Antibody side chains at the surface of a phage head closure protein

The target is a phage head closure protein from Bacillota, possibly a single domain of it. Its site combines a helical segment, neighbouring strands and adjoining loops. The binder is an antibody Fv with a heavy chain (HC) and a light chain (LC).

Target sequence: MRAADTVYFVVKGEDTYNDDTGCYESKEAVKTAASALVTDTGMERMNLLYGGINQKAKTIRLNSQYAEKFDYIEIDGQEYQVDMVRKYRHKMTIEVSGL

Starting design: VH: EVQLQQSGAELVKPGASVKLSCKASGYTSTDYLMYWVKQRPGQGPEWIGEIYPSDGDTKFNEKFKSKATLTVDKSSSTAYIQLSSLTSEDSAVYYCSSVYEDDETGDLIFYWGQGTTLTVSS VL: DVVMTQTPKFLLVSAGDRVTITCKASQSVYKGVAWYQQKPGQSPKLLIYYASTRHTGVPDRFTGSGYGTDFTFTISAVQAEDLAVYFCQQVNDDPFTFGGGTKLEIK

Structure prediction before any mutation:
Amino acid sequence: MRAADTVYFVVKGEDTYNDDTGCYESKEAVKTAASALVTDTGMERMNLLYGGINQKAKTIRLNSQYAEKFDYIEIDGQEYQVDMVRKYRHKMTIEVSGL
Amino acid sequence: EVQLQQSGAELVKPGASVKLSCKASGYTSTDYLMYWVKQRPGQGPEWIGEIYPSDGDTKFNEKFKSKATLTVDKSSSTAYIQLSSLTSEDSAVYYCSSVYEDDETGDLIFYWGQGTTLTVSS
Amino acid sequence: DVVMTQTPKFLLVSAGDRVTITCKASQSVYKGVAWYQQKPGQSPKLLIYYASTRHTGVPDRFTGSGYGTDFTFTISAVQAEDLAVYFCQQVNDDPFTFGGGTKLEIK
């Protein structure tokens, strides 16, 4: 499988109180890039996962397994929640839908 | 279309070894994963280990690492599990189950053999 | 490895009763849970996959739900033919491990 796309595994930043400003400040999210193949989720797959059409659904395939914890995935500036992950052998498939 | 045919029931004495077989048919390639599970009455399956028929690579549950040996004969499309140093605790039904990833959907498809009953009795 | 903790281990119910079985995963498996029915002397039969999607031909009385670590399987009105062992399987991380099973008996 050739991985031509870039996806970002995102860990949300924590809100912290700034004593100098008297305000809460959000820490920047930490994003980790990975090479992947990103496709629109096929019709049969959408029916299995969602019971119908989900136009924001994507299927992400990686040639290696991503081991770190993360909160969501970003593709081309768009945020996606994870609906399913499959890890076996040396590869990983992730099913996501738009936030 | 896809079928897993397991060998017949075995009655063996404690301390012996036994080799159980699982013949796969209906596949167009060897790019699938073969699971072996142990199941006692009224319980869910317990994963023993797995083998990739394409290259013979294996992975085991630590509980069974010294008990079970997994092999494959690619020419006959047959997977084997050998259980050694048998005790009454090894009495169970043993299943093979193949795991195949559908290229179009990405789904994992599980096929099950009919099971082999192993009875270890003195 | 992901540990699937299934409860209860045994249920004795009357026809028409509602049955609820739970599986808890030791780490998030998202929607990656399947539920099986295994009648005496038979191989497991897939009922539900991806937590909530019924396999083709499975009656409506069988339902599933969950995401993450907590999963529920329900039989809305048990029939005599539902006597079986039921178990979950996570299909997220290889090895794709199983719950301990629930033996369902009908009075």

Numbering is sequential along each chain, not by an antibody scheme, and residues without an HC or LC label belong to the target. All structures and binding outcomes are computed, not measured. Each variant is compared with the working design, the best found up to that point.

If the starting design is edited by HC Y52E, it is predicted to bind about as strongly. In CDR-H2, the tyrosine's packing against Arg89 becomes a salt bridge, but HC Asp55 loses its own bridge to that arginine. One charge pair may simply replace another, and the starting design stays.

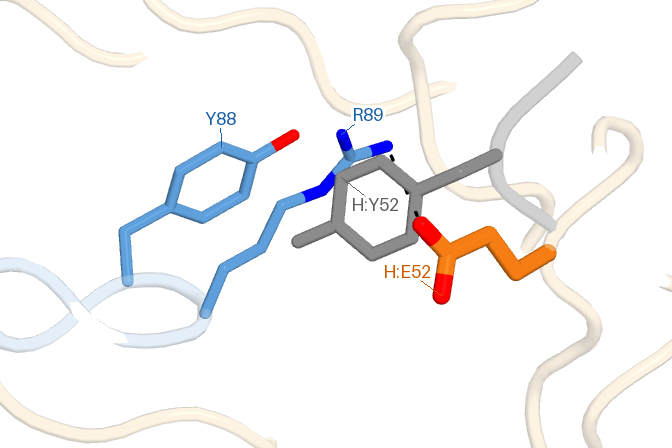
HC Y52E beside Tyr88 and Arg89, with the old side chain gray, the new one orange and target residues blue. Here and below, any dashes link polar atoms that lie close in one sampled model; only those that persist from model to model count as bonds in the text.

For LC G32S + N92K, predicted affinity falls sharply, and no reliable complex emerges. LC Gly32 had grazed Met84, while LC Asn92 lay against Val85 and made a backbone hydrogen bond with Lys87. Crowding at the glycine or a positive charge near Lys87 could be responsible.

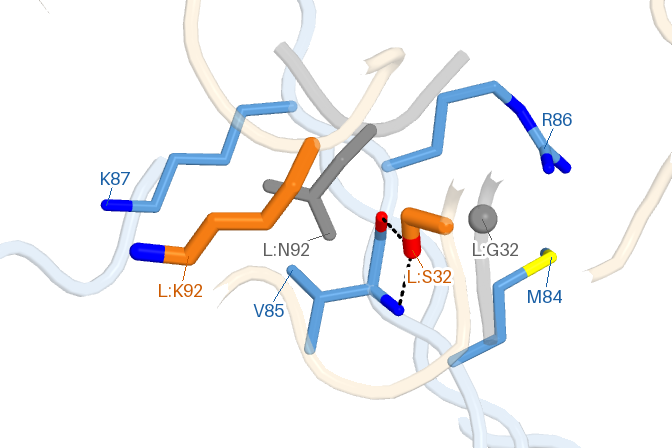
LC G32S + N92K with Met84, Val85, Arg86 and Lys87.

Introducing HC S54R + LC Y30R brings a large decline in predicted binding, again without a dependable pose. One arginine replaces a serine near Arg89, risking repulsion. The other removes the CDR-L1 ring covering Val82 and Val85, a nonpolar patch unlikely to welcome charge.

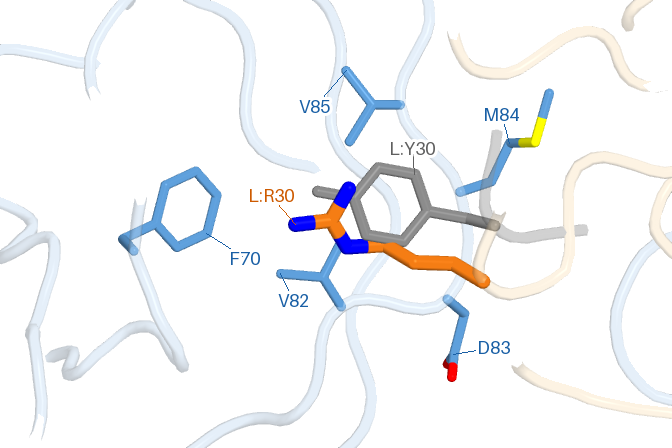
LC Y30R with Phe70, Val82, Asp83, Met84 and Val85.

Per the model, HC Y100F + I109L probably leaves affinity about unchanged. Neither CDR-H3 position holds a lasting target contact before or after. HC Ser54 gains a hydrogen bond to Arg89, but the variant is not kept.

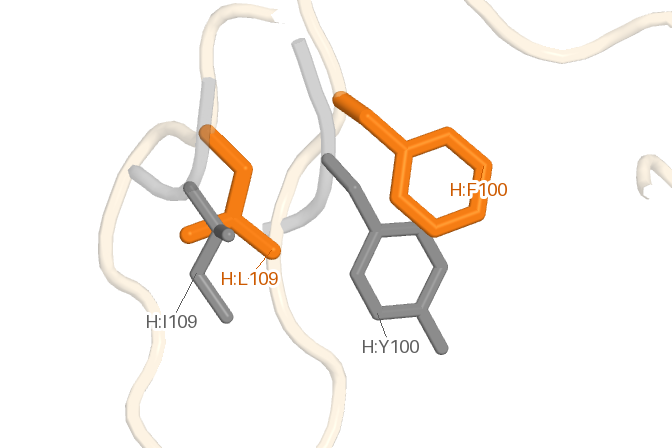
HC Y100F + I109L, with no target residue near enough to draw.

On this prediction, HC E101I + LC N92T would make binding stronger, and both are carried forward. HC Ile101 gives up the glutamate's hydrogen bond to Tyr88 and salt bridge with Lys91 but still rests on Tyr88, which HC Leu33 now also contacts. LC Thr92 preserves the contacts with Val85 and Lys87. Branched side chains may suit these partly nonpolar surfaces, although neither substitution can be credited alone.

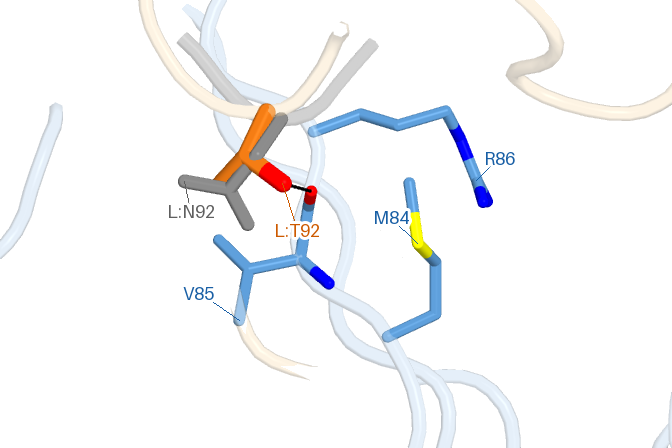
LC N92T with Met84, Val85 and Arg86.

With HC L108H in place, modelled binding is stronger than for the working design, and the substitution is retained. The leucine had only brushed Arg86 and Tyr88. Histidine lies against Arg86, makes a backbone hydrogen bond with it and hydrogen bonds to Arg45. A polar ring plausibly suits these arginines better than an aliphatic chain.

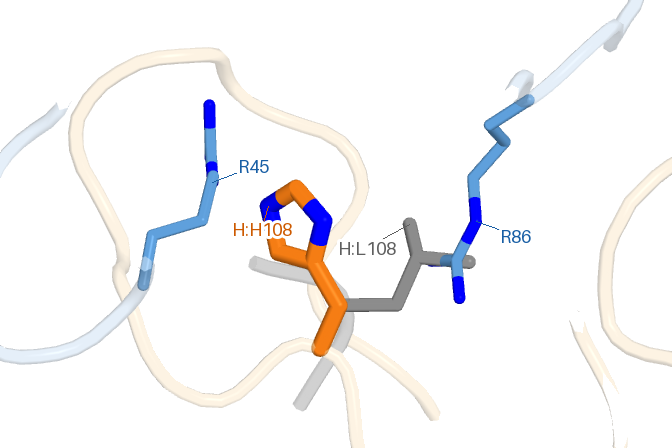
HC L108H with Arg45 and Arg86, the old binder superimposed on the new pose.

If the working design is edited by HC T105N + LC D94N, it is expected to bind about as strongly. HC position 105 loses its backbone hydrogen bond to Arg45, while LC Asn94 keeps the aspartate's contacts with Lys87 and Tyr88. Neither that bond nor that charge appears essential, and the pair is set aside.

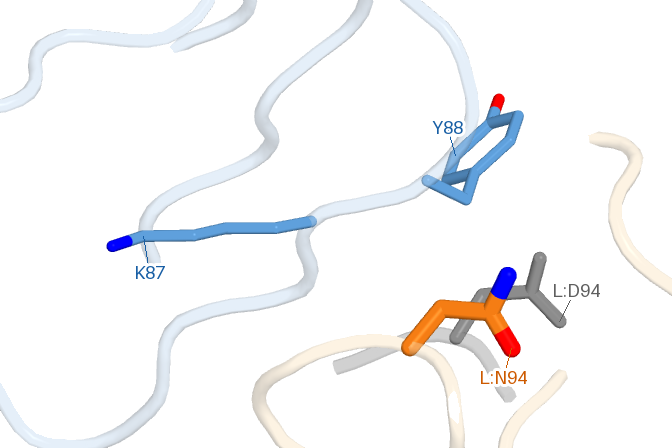
LC D94N with Lys87 and Tyr88.

For HC Y52F + D57F, predicted affinity rises, and both enter the working design. HC Phe57 trades a salt bridge, which the aspartate had by now formed with Arg89, for packing against that residue. HC Phe52 touches Arg89 more lightly than the tyrosine did, and HC Asp103 gains a hydrogen bond to Thr93. An aromatic face can suit arginine's flat, charged end, so HC Phe57 is a plausible but unproven source of the gain.

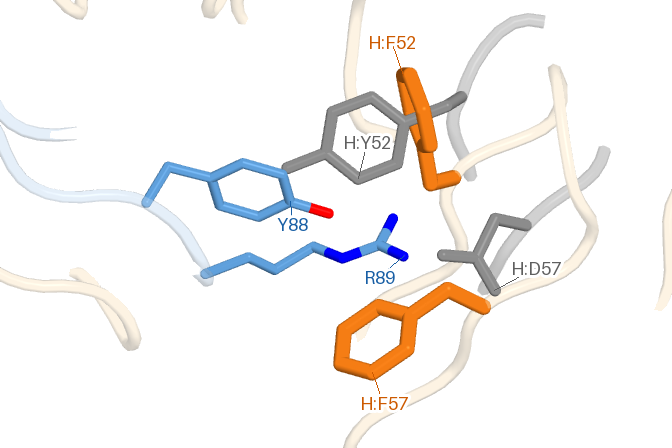
HC Y52F + D57F with Tyr88 and Arg89.

Introducing HC L33Y + LC D93E brings a decline in predicted binding. In CDR-H1, the tyrosine gives up leucine's contact with Tyr88 to lie against Arg89 and hydrogen bond to its backbone. LC position 93 touches Lys87 either way. CDR-H3 loses hydrogen bonds to Thr93 and Arg86, perhaps outweighing the new one.

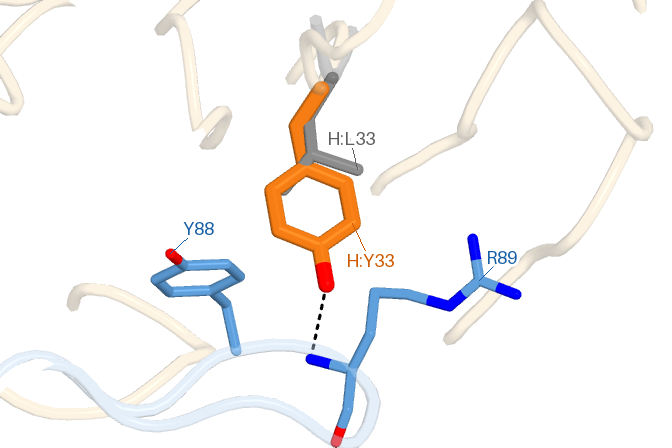
HC L33Y with Tyr88 and Arg89.

Per the model, LC Y30G + K31S probably lowers affinity greatly, leaving no trustworthy pose. The tyrosine had covered Val82, Met84 and Val85. The lysine had hydrogen bonded to the Leu49 backbone and lain along Asp83, pairing with it backbone to backbone. Such small replacements presumably leave this surface uncovered.

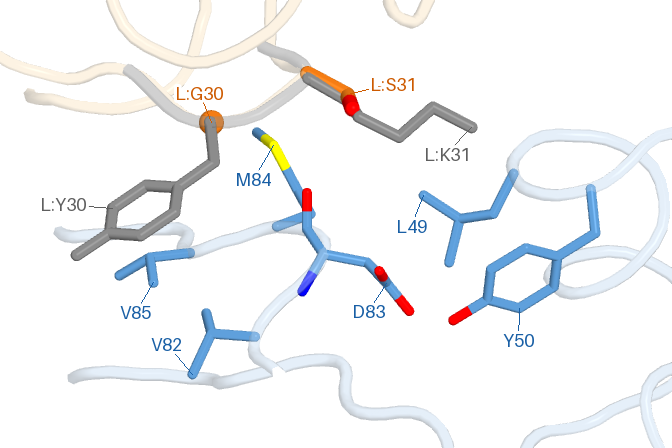
LC Y30G + K31S superimposed on the earlier design's pose, with Leu49, Tyr50 and Val82 through Val85.

On this prediction, HC H108L + LC T92N would make binding much weaker. Both revert to starting residues, yet their direct contacts with Arg86, Val85 and Lys87 persist. Elsewhere, HC Leu33 leaves Tyr88, HC Asp103 loses Thr93 and LC Tyr30 loses Met84. The result agrees with the earlier benefit of histidine, but the contacts do not readily explain its size.

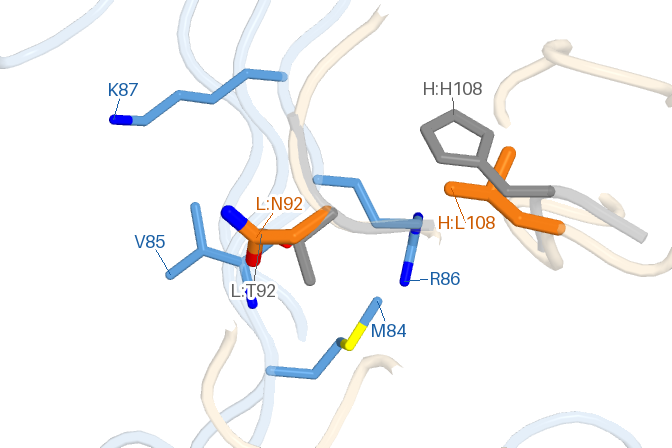
HC H108L + LC T92N with Met84, Val85, Arg86 and Lys87.

With LC Y30F + T53Y in place, modelled binding is weaker than for the working design. LC Phe30 keeps both valines but loses Met84. In CDR-L2, LC Tyr53 still meets Leu48 but lacks threonine's hydrogen bond to its backbone, and HC Asp107 loses its salt bridge with Arg45. Nonpolar contact alone may be insufficient here.

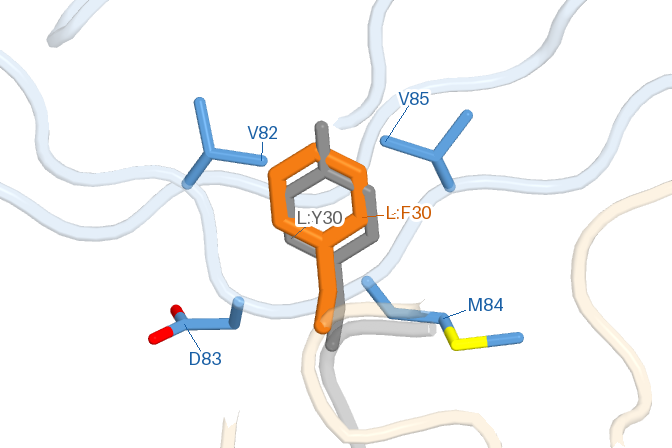
LC Y30F with Val82, Asp83, Met84 and Val85.

If the working design is edited by HC D103Y + D107G, it is predicted to bind far less strongly. The aspartates had formed salt bridges with Arg61 and Arg45, respectively. The tyrosine lies against Arg61 and Tyr88 and hydrogen bonds to the latter, while the glycine merely grazes Leu48. Removing negative charge from this basic patch is the likely cost.

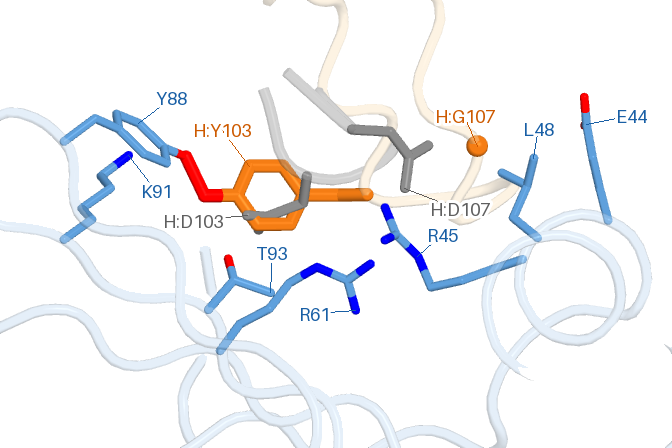
HC D103Y + D107G with surrounding residues including Arg45, Leu48, Arg61 and Tyr88.

For HC F52Y + G106T, predicted affinity rises, and both are kept. The restored tyrosine lies against Tyr88 and Arg89 and hydrogen bonds to the Arg89 backbone. HC Thr106 loses glycine's backbone bond to Arg86 and has no stable contact of its own. The pose shifts, with HC Ser54 bonding to Arg89, HC Phe57 reaching His90 and HC Asp102 forming a salt bridge with Arg61. The hydroxyl, a reshaped CDR-H3 or both may account for the gain.

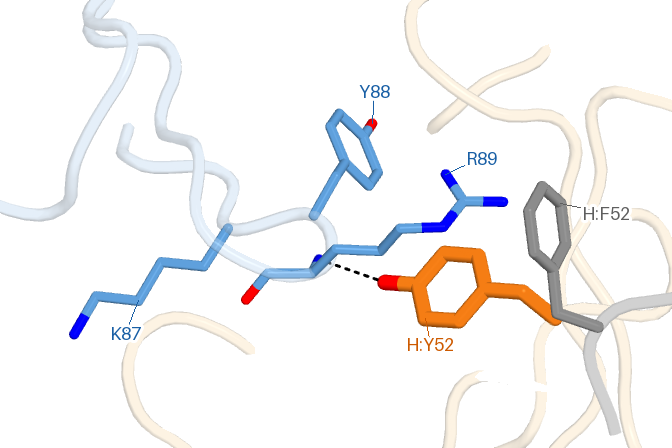
HC F52Y with Lys87, Tyr88 and Arg89.

Introducing HC D55N + I101L brings a decline in predicted binding. The neutral asparagine loses the salt bridge with Arg89, whereas the leucine maintains contact with Tyr88. HC Tyr52 and HC Ser54 also lose their hydrogen bonds to Arg89, suggesting that the aspartate helps organize this cluster.

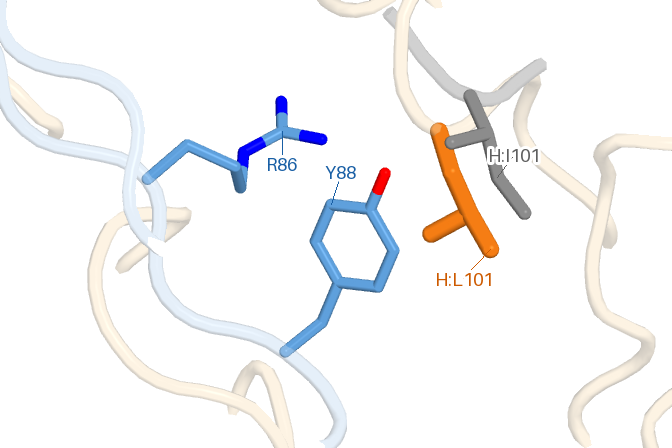
HC I101L with Arg86 and Tyr88.

Per the model, HC F57L + LC K31L probably lowers affinity. HC Leu57 scarcely reaches Arg89 and no longer meets His90. LC Leu31 retains the Asp83 contacts, but its side chain cannot hydrogen bond to the Leu49 backbone. The pose moves and the CDR-H2 hydrogen bonds to Arg89 disappear, losses that new CDR-H3 contacts apparently fail to offset.

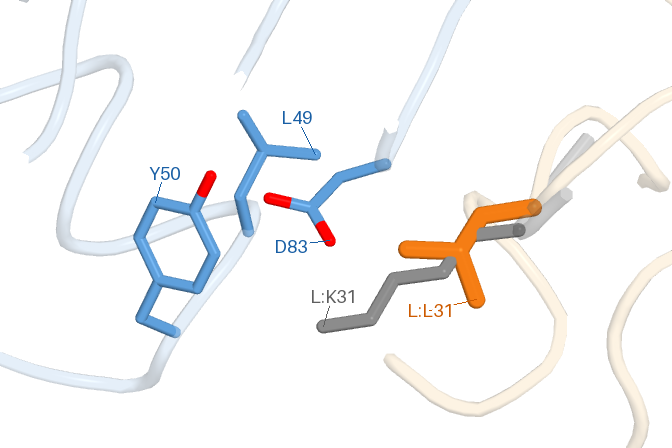
LC K31L with Leu49, Tyr50 and Asp83.

On this prediction, HC Y52L + LC D93N would make binding weaker. Leucine makes only glancing contact with Tyr88 and Arg89 and loses the backbone hydrogen bond. In CDR-L3, asparagine gives up the salt bridge that LC Asp93 now makes with Lys87. The pose shifts, and either loss could contribute.

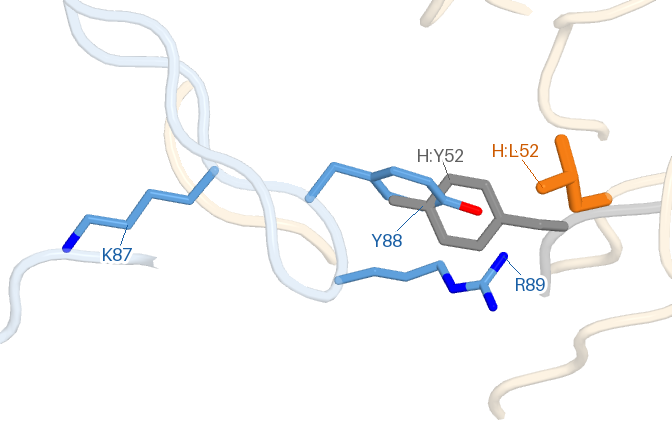
HC Y52L with Lys87, Tyr88 and Arg89.

The best design overall carries HC D57F + E101I + G106T + L108H and LC N92T, with HC Tyr52 restored. Its interface is modelled with confidence, and it is predicted to bind far better than the starting design.

Final design: VH: EVQLQQSGAELVKPGASVKLSCKASGYTSTDYLMYWVKQRPGQGPEWIGEIYPSDGFTKFNEKFKSKATLTVDKSSSTAYIQLSSLTSEDSAVYYCSSVYIDDETTDHIFYWGQGTTLTVSS VL: DVVMTQTPKFLLVSAGDRVTITCKASQSVYKGVAWYQQKPGQSPKLLIYYASTRHTGVPDRFTGSGYGTDFTFTISAVQAEDLAVYFCQQVTDDPFTFGGGTKLEIK

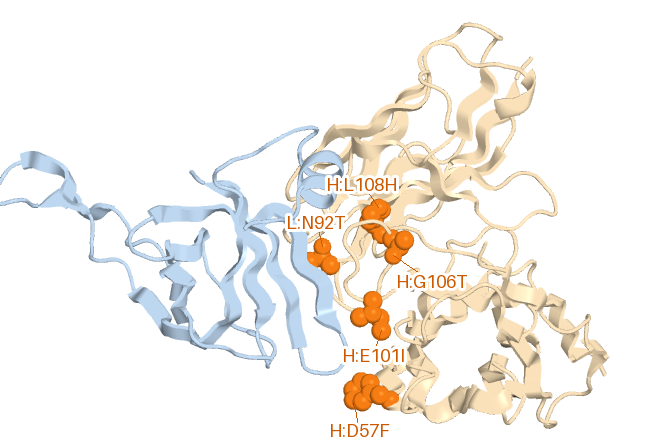
The final complex, with the target pale blue, the binder pale orange and side chains differing from the start as orange spheres.

The predictions favor a binder that meets this basic site with both acids and rings, although paired substitutions leave most individual contributions uncertain. Around Tyr88, Arg89 and His90, they favor HC Tyr52 and HC Phe57, with HC Asp55 supplying charge and HC Ile101 nonpolar contact. Acidic CDR-H3 residues suit Arg45, Arg61 and Arg86, with HC Asp102 and HC Asp107 making the final salt bridges, while LC Asp93 pairs with Lys87. Histidine is preferred to leucine at HC position 108, even though its contact ultimately moves to Leu48.

On the light chain, the predictions favor LC Tyr30 over the Val82 and Val85 patch, and hydrogen bond donors, LC Lys31 and LC Thr53, at the backbone of Leu49 and Leu48. They argue against adding positive charge near Lys87 or Arg89, removing the acids that face basic residues, shrinking the CDR-L1 side chains, or exchanging the CDR-H2 rings for leucine.